# Fitting a minibinder to a DUF123 domain

The site poses a mixed chemical problem: arginine-rich loops and a short helical stretch surround histidines and a tryptophan. A binder has to cover those rings while accommodating the charges around them.

The target is a DUF123 domain-containing protein from *Anaerolinea thermolimosa*: MVEFTPATGEARSVNLRGASIGFSGSDTVSNFPSTRGTYVLLLDLDADRVLQMGRLGKFYFPRGGYFYVGSARGRGGLHARLMHHLRSPIAPHWHIDWFRQAARVIGIWWGETPDRAECDWVRILLNFKDVQVLHPGAGASDCIRGCPAHLLFSGKMEGQPSWRRLFEEFCAQLPDLDLYCWGDYCP

The starting binder has 67 residues, with two helices facing the site: QISPETRRALERQARRLRREYDEVKRELKEYVRAQGGEVPESDPEFRALRDELDDLYDMIIEVEARL

Every structure and binding effect here is computed, and none is measured. Each variant is built on the best design so far, the incumbent, and compared with it. Residues belong to the binder unless marked as the target's.

## Variant 1

Q: Could you tell me whether Y21→T improves affinity?

A: No, predicted affinity drops sharply. On helix 1, Y21 lies against target H93 and W94 and hydrogen-bonds to target W94 and D142. Threonine keeps no steady contact, probably because it is too short to span these residues.

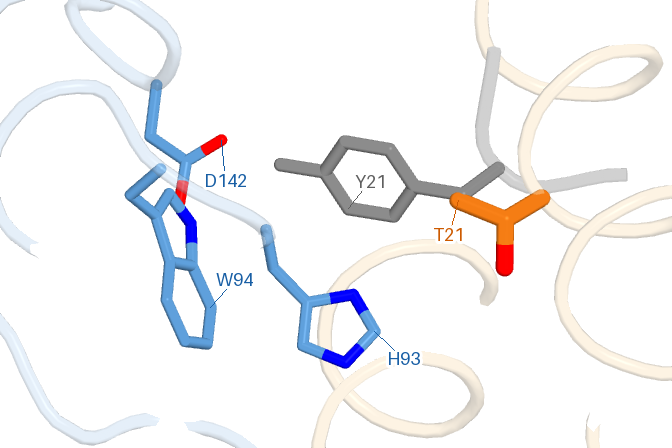
Y21→T near target H93, W94 and D142, with the old side chain gray, the new one orange and target residues blue. The close-ups each come from a single predicted structure, whose polar contacts are dashed; a bond that most other predictions lack is treated as absent in the text.

## Variant 2

Q: What is the impact of V39→I on binding strength?

A: Predicted strength is essentially unaffected. Neither side chain at this loop position holds on to the target, so the incumbent stays.

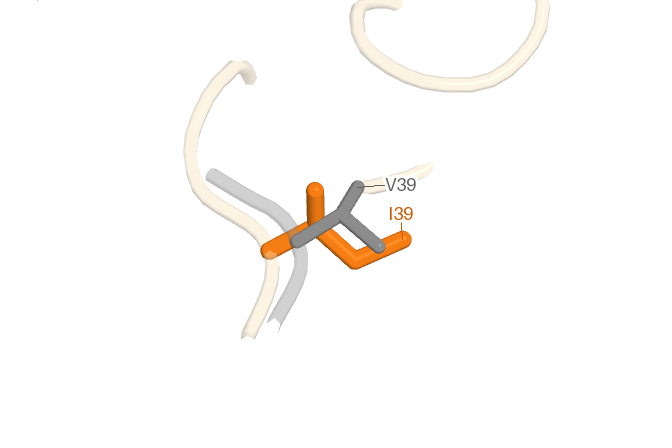
V39→I, with no target residue near enough to draw.

## Variant 3

Q: Tighter or looser binding after Y57→S?

A: Much looser, in the prediction. Y57, on helix 2, rests against target R81 and W94. Serine keeps the tryptophan contact and hydrogen-bonds to target H93, but loses the arginine. Y21 also lets go of target W94, suggesting that the two tyrosines support each other.

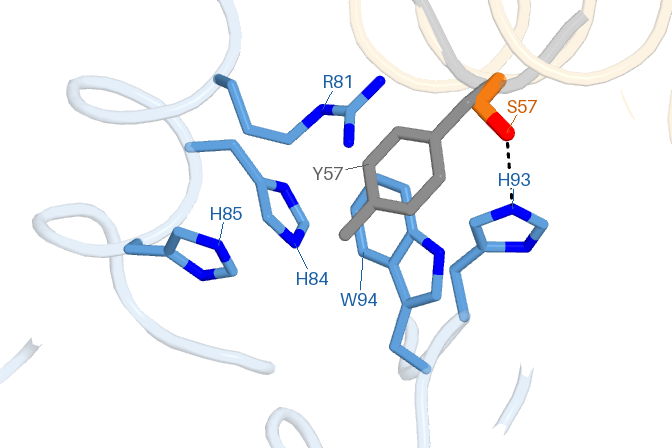
Y57→S with target R81, H84, H85, H93 and W94.

## Variant 4

Q: How does D22→E + Y57→H compare with the incumbent?

A: It is predicted to underperform badly. E22 preserves helix 1's hydrogen bond to target H93. H57 retains both tyrosine contacts and adds a hydrogen bond to target R81, but I61 loses target A80 and W94. The smaller ring may disturb neighboring packing, although either swap could be responsible.

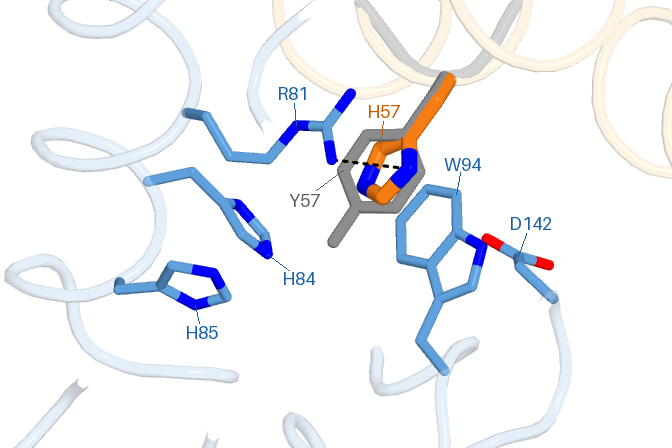
Y57→H with target R81, H84, H85, W94 and D142.

## Variant 5

Q: Is Y57→A worth it?

A: Probably not; binding is predicted to fall. Alanine still touches target W94 but cannot reach target R81, while I60 and I61 each lose a contact. Missing bulk plausibly hurts both alanine and serine, though the contacts leave alanine's milder setback unexplained.

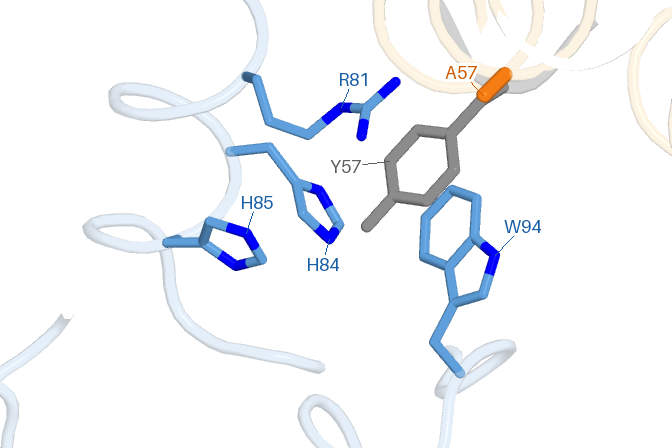
Y57→A with target R81, H84, H85 and W94.

## Variant 6

Q: Would you say Y57→F + D58→E improves affinity?

A: No, predicted affinity drops steeply, and no reliable binding arrangement emerges. In the incumbent, D58 on helix 2 touches target G74, hydrogen-bonds to the backbone of target R75 and G76, and forms a salt bridge with target R81. Longer glutamate may fit that loop poorly, or the tyrosine's hydroxyl may be missed.

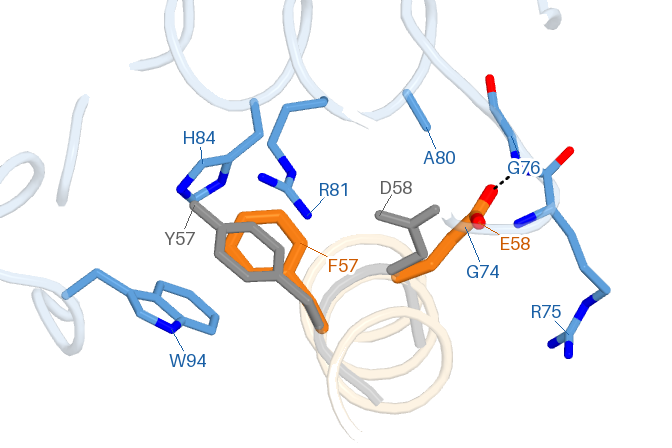
Y57→F + D58→E with target G74, R75, G76, A80, R81, H84 and W94.

## Variant 7

Q: Identify the impact of R18→Q + F46→L on binding strength.

A: Predicted strength increases, making this the incumbent. On helix 1, R18 lies against target A91 and H93 and bonds to the former's backbone; Q18 instead hydrogen-bonds to target H93. On helix 2, leucine keeps phenylalanine's contact with target I144, and D51 gains a salt bridge to target R116. Shedding positive charge may suit this basic site, but neither swap is tested alone.

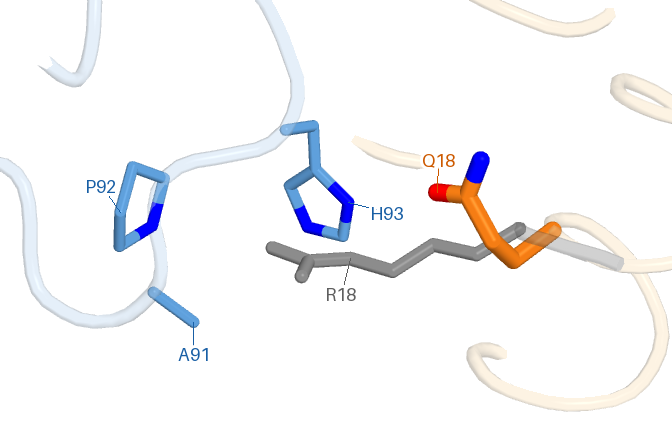
R18→Q with target A91, P92 and H93.

## Variant 8

Q: Does I60→G + I61→K make binding tighter or looser?

A: Far looser, as modelled, with no trustworthy placement on the target. These helix 2 isoleucines both touch target W94, with I60 also meeting target H93 and I61 meeting target A80 and H84. Glycine removes a side chain and tends to weaken helices, while lysine brings charge to a hydrophobic contact. Either could explain the loss.

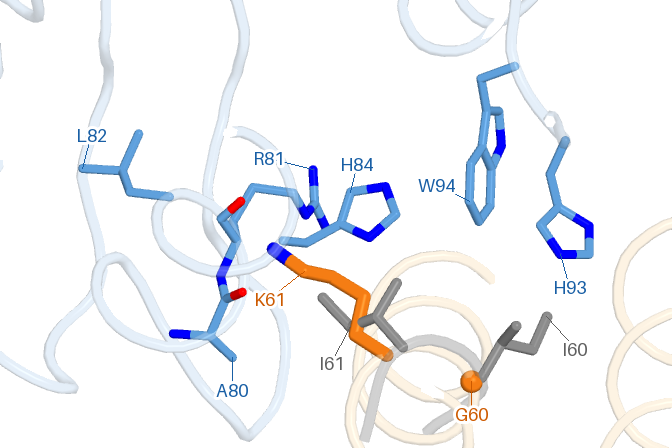
I60→G + I61→K laid onto the earlier design's pose, with target A80, R81, L82, H84, H93 and W94.

## Variant 9

Q: Evaluate R50→K + I61→V against the incumbent.

A: It probably underperforms by a wide margin, and its position on the target is uncertain. R50, on helix 2, touches target I144 and the like-charged target R116. Lysine keeps that charge, while valine shortens the side chain facing target A80, H84 and W94. Poorer packing is plausible, but unproven.

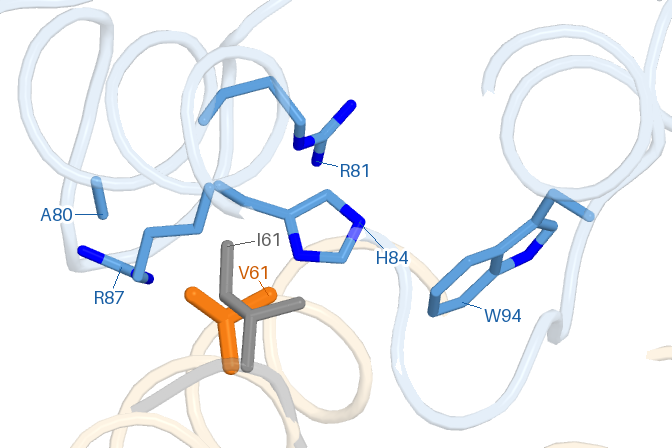
I61→V laid onto the earlier design's pose, with target A80, R81, H84, R87 and W94.

## Variant 10

Q: Thinking about D54→E + A65→N. Worth it?

A: Probably not; binding is predicted to fall a long way. Both sit on helix 2. E54 keeps aspartate's contact with target R73 and salt bridge to target R116, adding another to target R81. N65 hydrogen-bonds to target R87, which alanine only grazes. D51 loses its salt bridge, but the contacts hardly explain so large a decline.

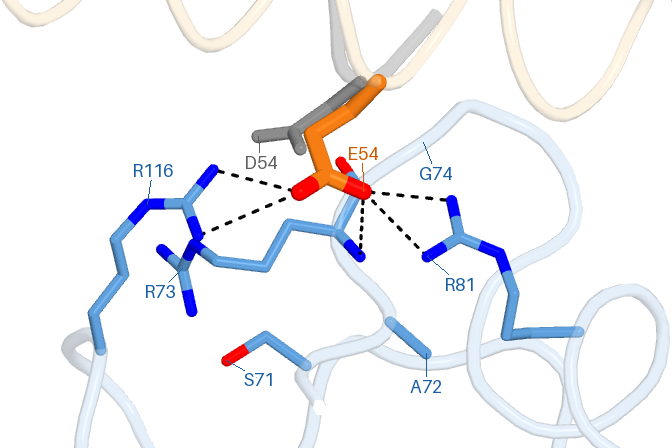
D54→E with target S71, A72, R73, G74, R81 and R116.

## Variant 11

Q: Can you tell me whether K25→R + R50→Q improves affinity?

A: Yes, predicted affinity improves, and both swaps carry forward. On helix 1, K25's hydrogen bond to target S141 and salt bridge to target D142 give way to arginine resting against both. Neutral Q50 hydrogen-bonds to target R116. Relief of charge repulsion is a likely contributor, though the swaps share the credit.

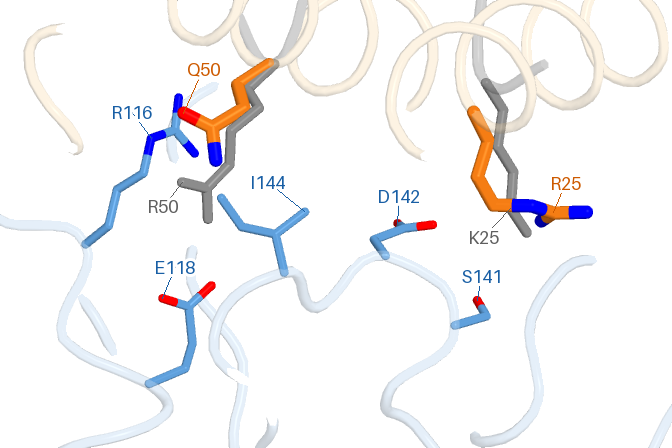
K25→R + R50→Q with target R116, E118, S141, D142 and I144.

## Variant 12

Q: What does I61→M + L67→I do to binding strength?

A: Predicted strength decreases greatly. M61 keeps target A80 and H84 but trades target W94 for target R81, and Y21 loses its hydrogen bond to that tryptophan. At the binder's tail, leucine brushes target M1, whereas isoleucine makes no lasting contact. Position 61 seems the likelier cause, without being isolated.

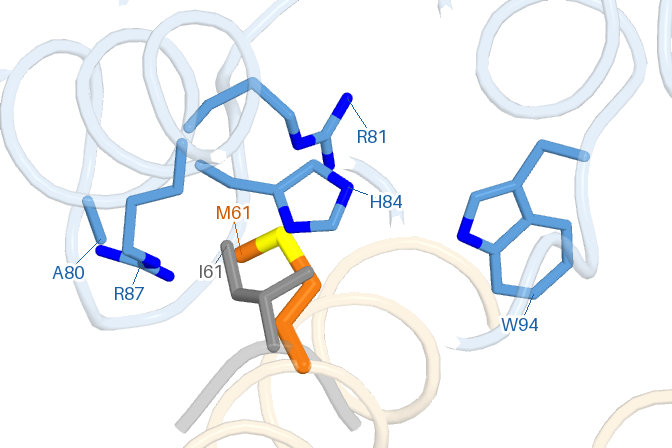
I61→M with target A80, R81, H84, R87 and W94.

## Variant 13

Q: Tighter or looser with E64→M?

A: Looser, by computation. Late in helix 2, E64 touches and hydrogen-bonds to target H93. Methionine lies against target H84 instead, and that packing apparently cannot replace a polar partner for histidine.

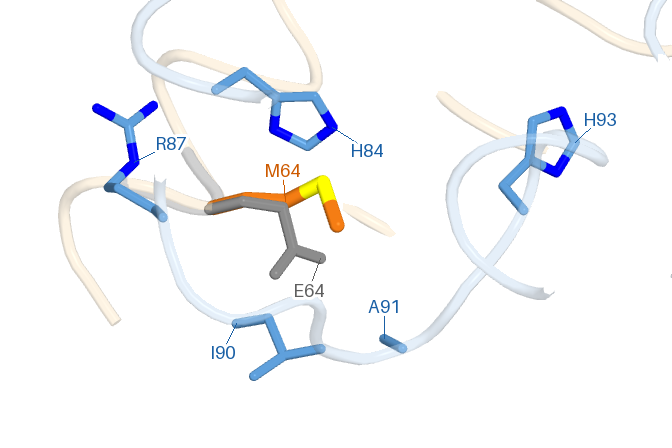
E64→M with target H84, R87, I90, A91 and H93.

## Variant 14

Q: How does K29→H measure up to the incumbent?

A: It probably matches it, and K29 stays. Both side chains hydrogen-bond from helix 1 to the backbone of target S141, so lysine's full charge seems dispensable.

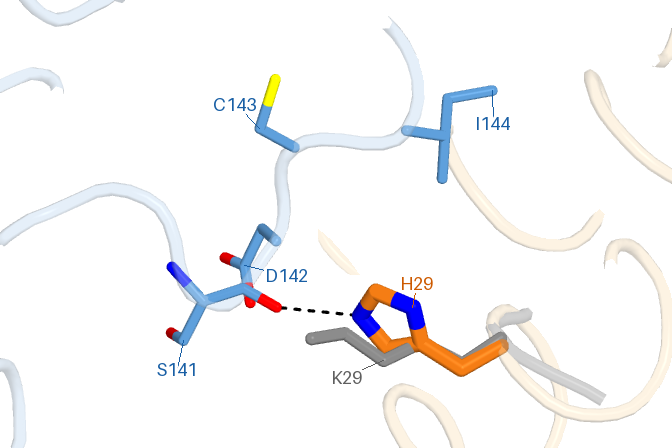
K29→H with target S141, D142, C143 and I144.

## Variant 15

Q: Is E38→D worth making?

A: Not for binding; no real change is expected. Neither acid engages the target steadily from this loop, and E38 stays.

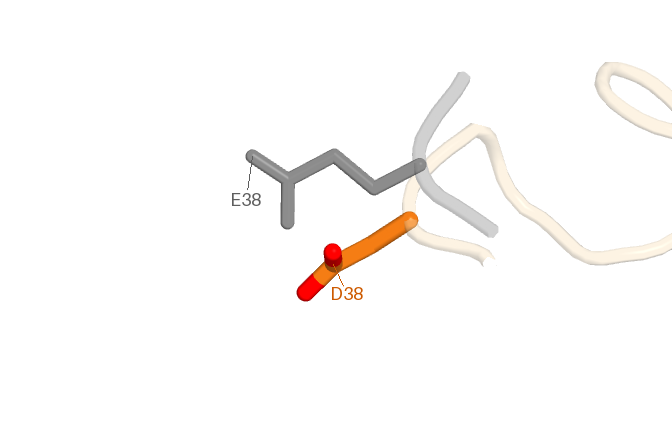
E38→D, with no target residue close enough to show.

## Variant 16

Q: Please tell me whether A14→L improves affinity.

A: Yes, predicted affinity improves, and the swap is kept. On helix 1, alanine skims target H93, and leucine only skims target A91. Elsewhere, Y21 and D22 regain contacts with target H93 and E64 bonds to target H84. Meanwhile, Q18 loses its hydrogen bond, D58 its salt bridge and I60 its histidine contact. The benefit may be indirect, through how the helices settle.

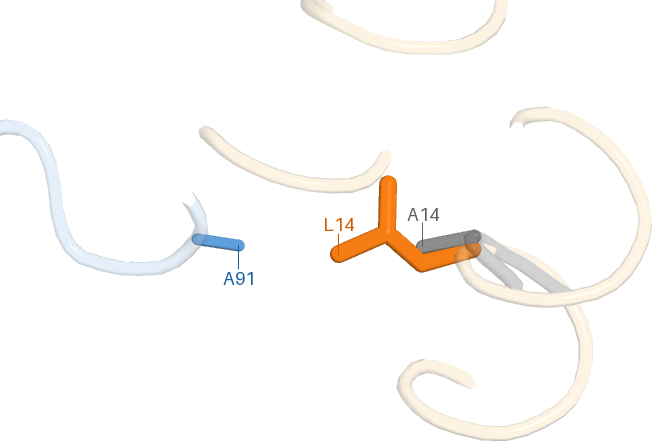
A14→L with target A91.

## What this target wants

The best design carries A14→L + R18→Q + K25→R + F46→L + R50→Q: QISPETRRALERQLRRLQREYDEVRRELKEYVRAQGGEVPESDPELRALQDELDDLYDMIIEVEARL

It is predicted to bind far better than the start, with a confidently modelled interface.

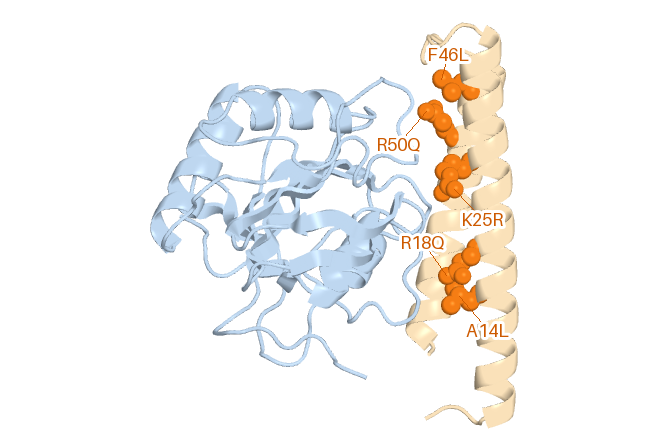
The final complex, with the target pale blue, the binder pale orange and changed side chains as orange spheres.

The predictions favor tyrosines at 21 and 57 around target W94, backed by isoleucines at 60 and 61, although the isoleucines are only tested in paired swaps. They also favor polar partners for the target's histidines, D22 and E64, and short acids at 54 and 58 facing target R116 and the glycine-rich loop. Neutral glutamines at 18 and 50 accompany gains, as do leucine at 14, arginine at 25 and leucine at 46, which joins L28 and V32 against target I144.

Avoid shrinking either tyrosine or making position 64 hydrophobic, and be wary of lengthening the acids or reshaping I61. Conservative swaps at 29, 38 and 39 offer no predicted benefit.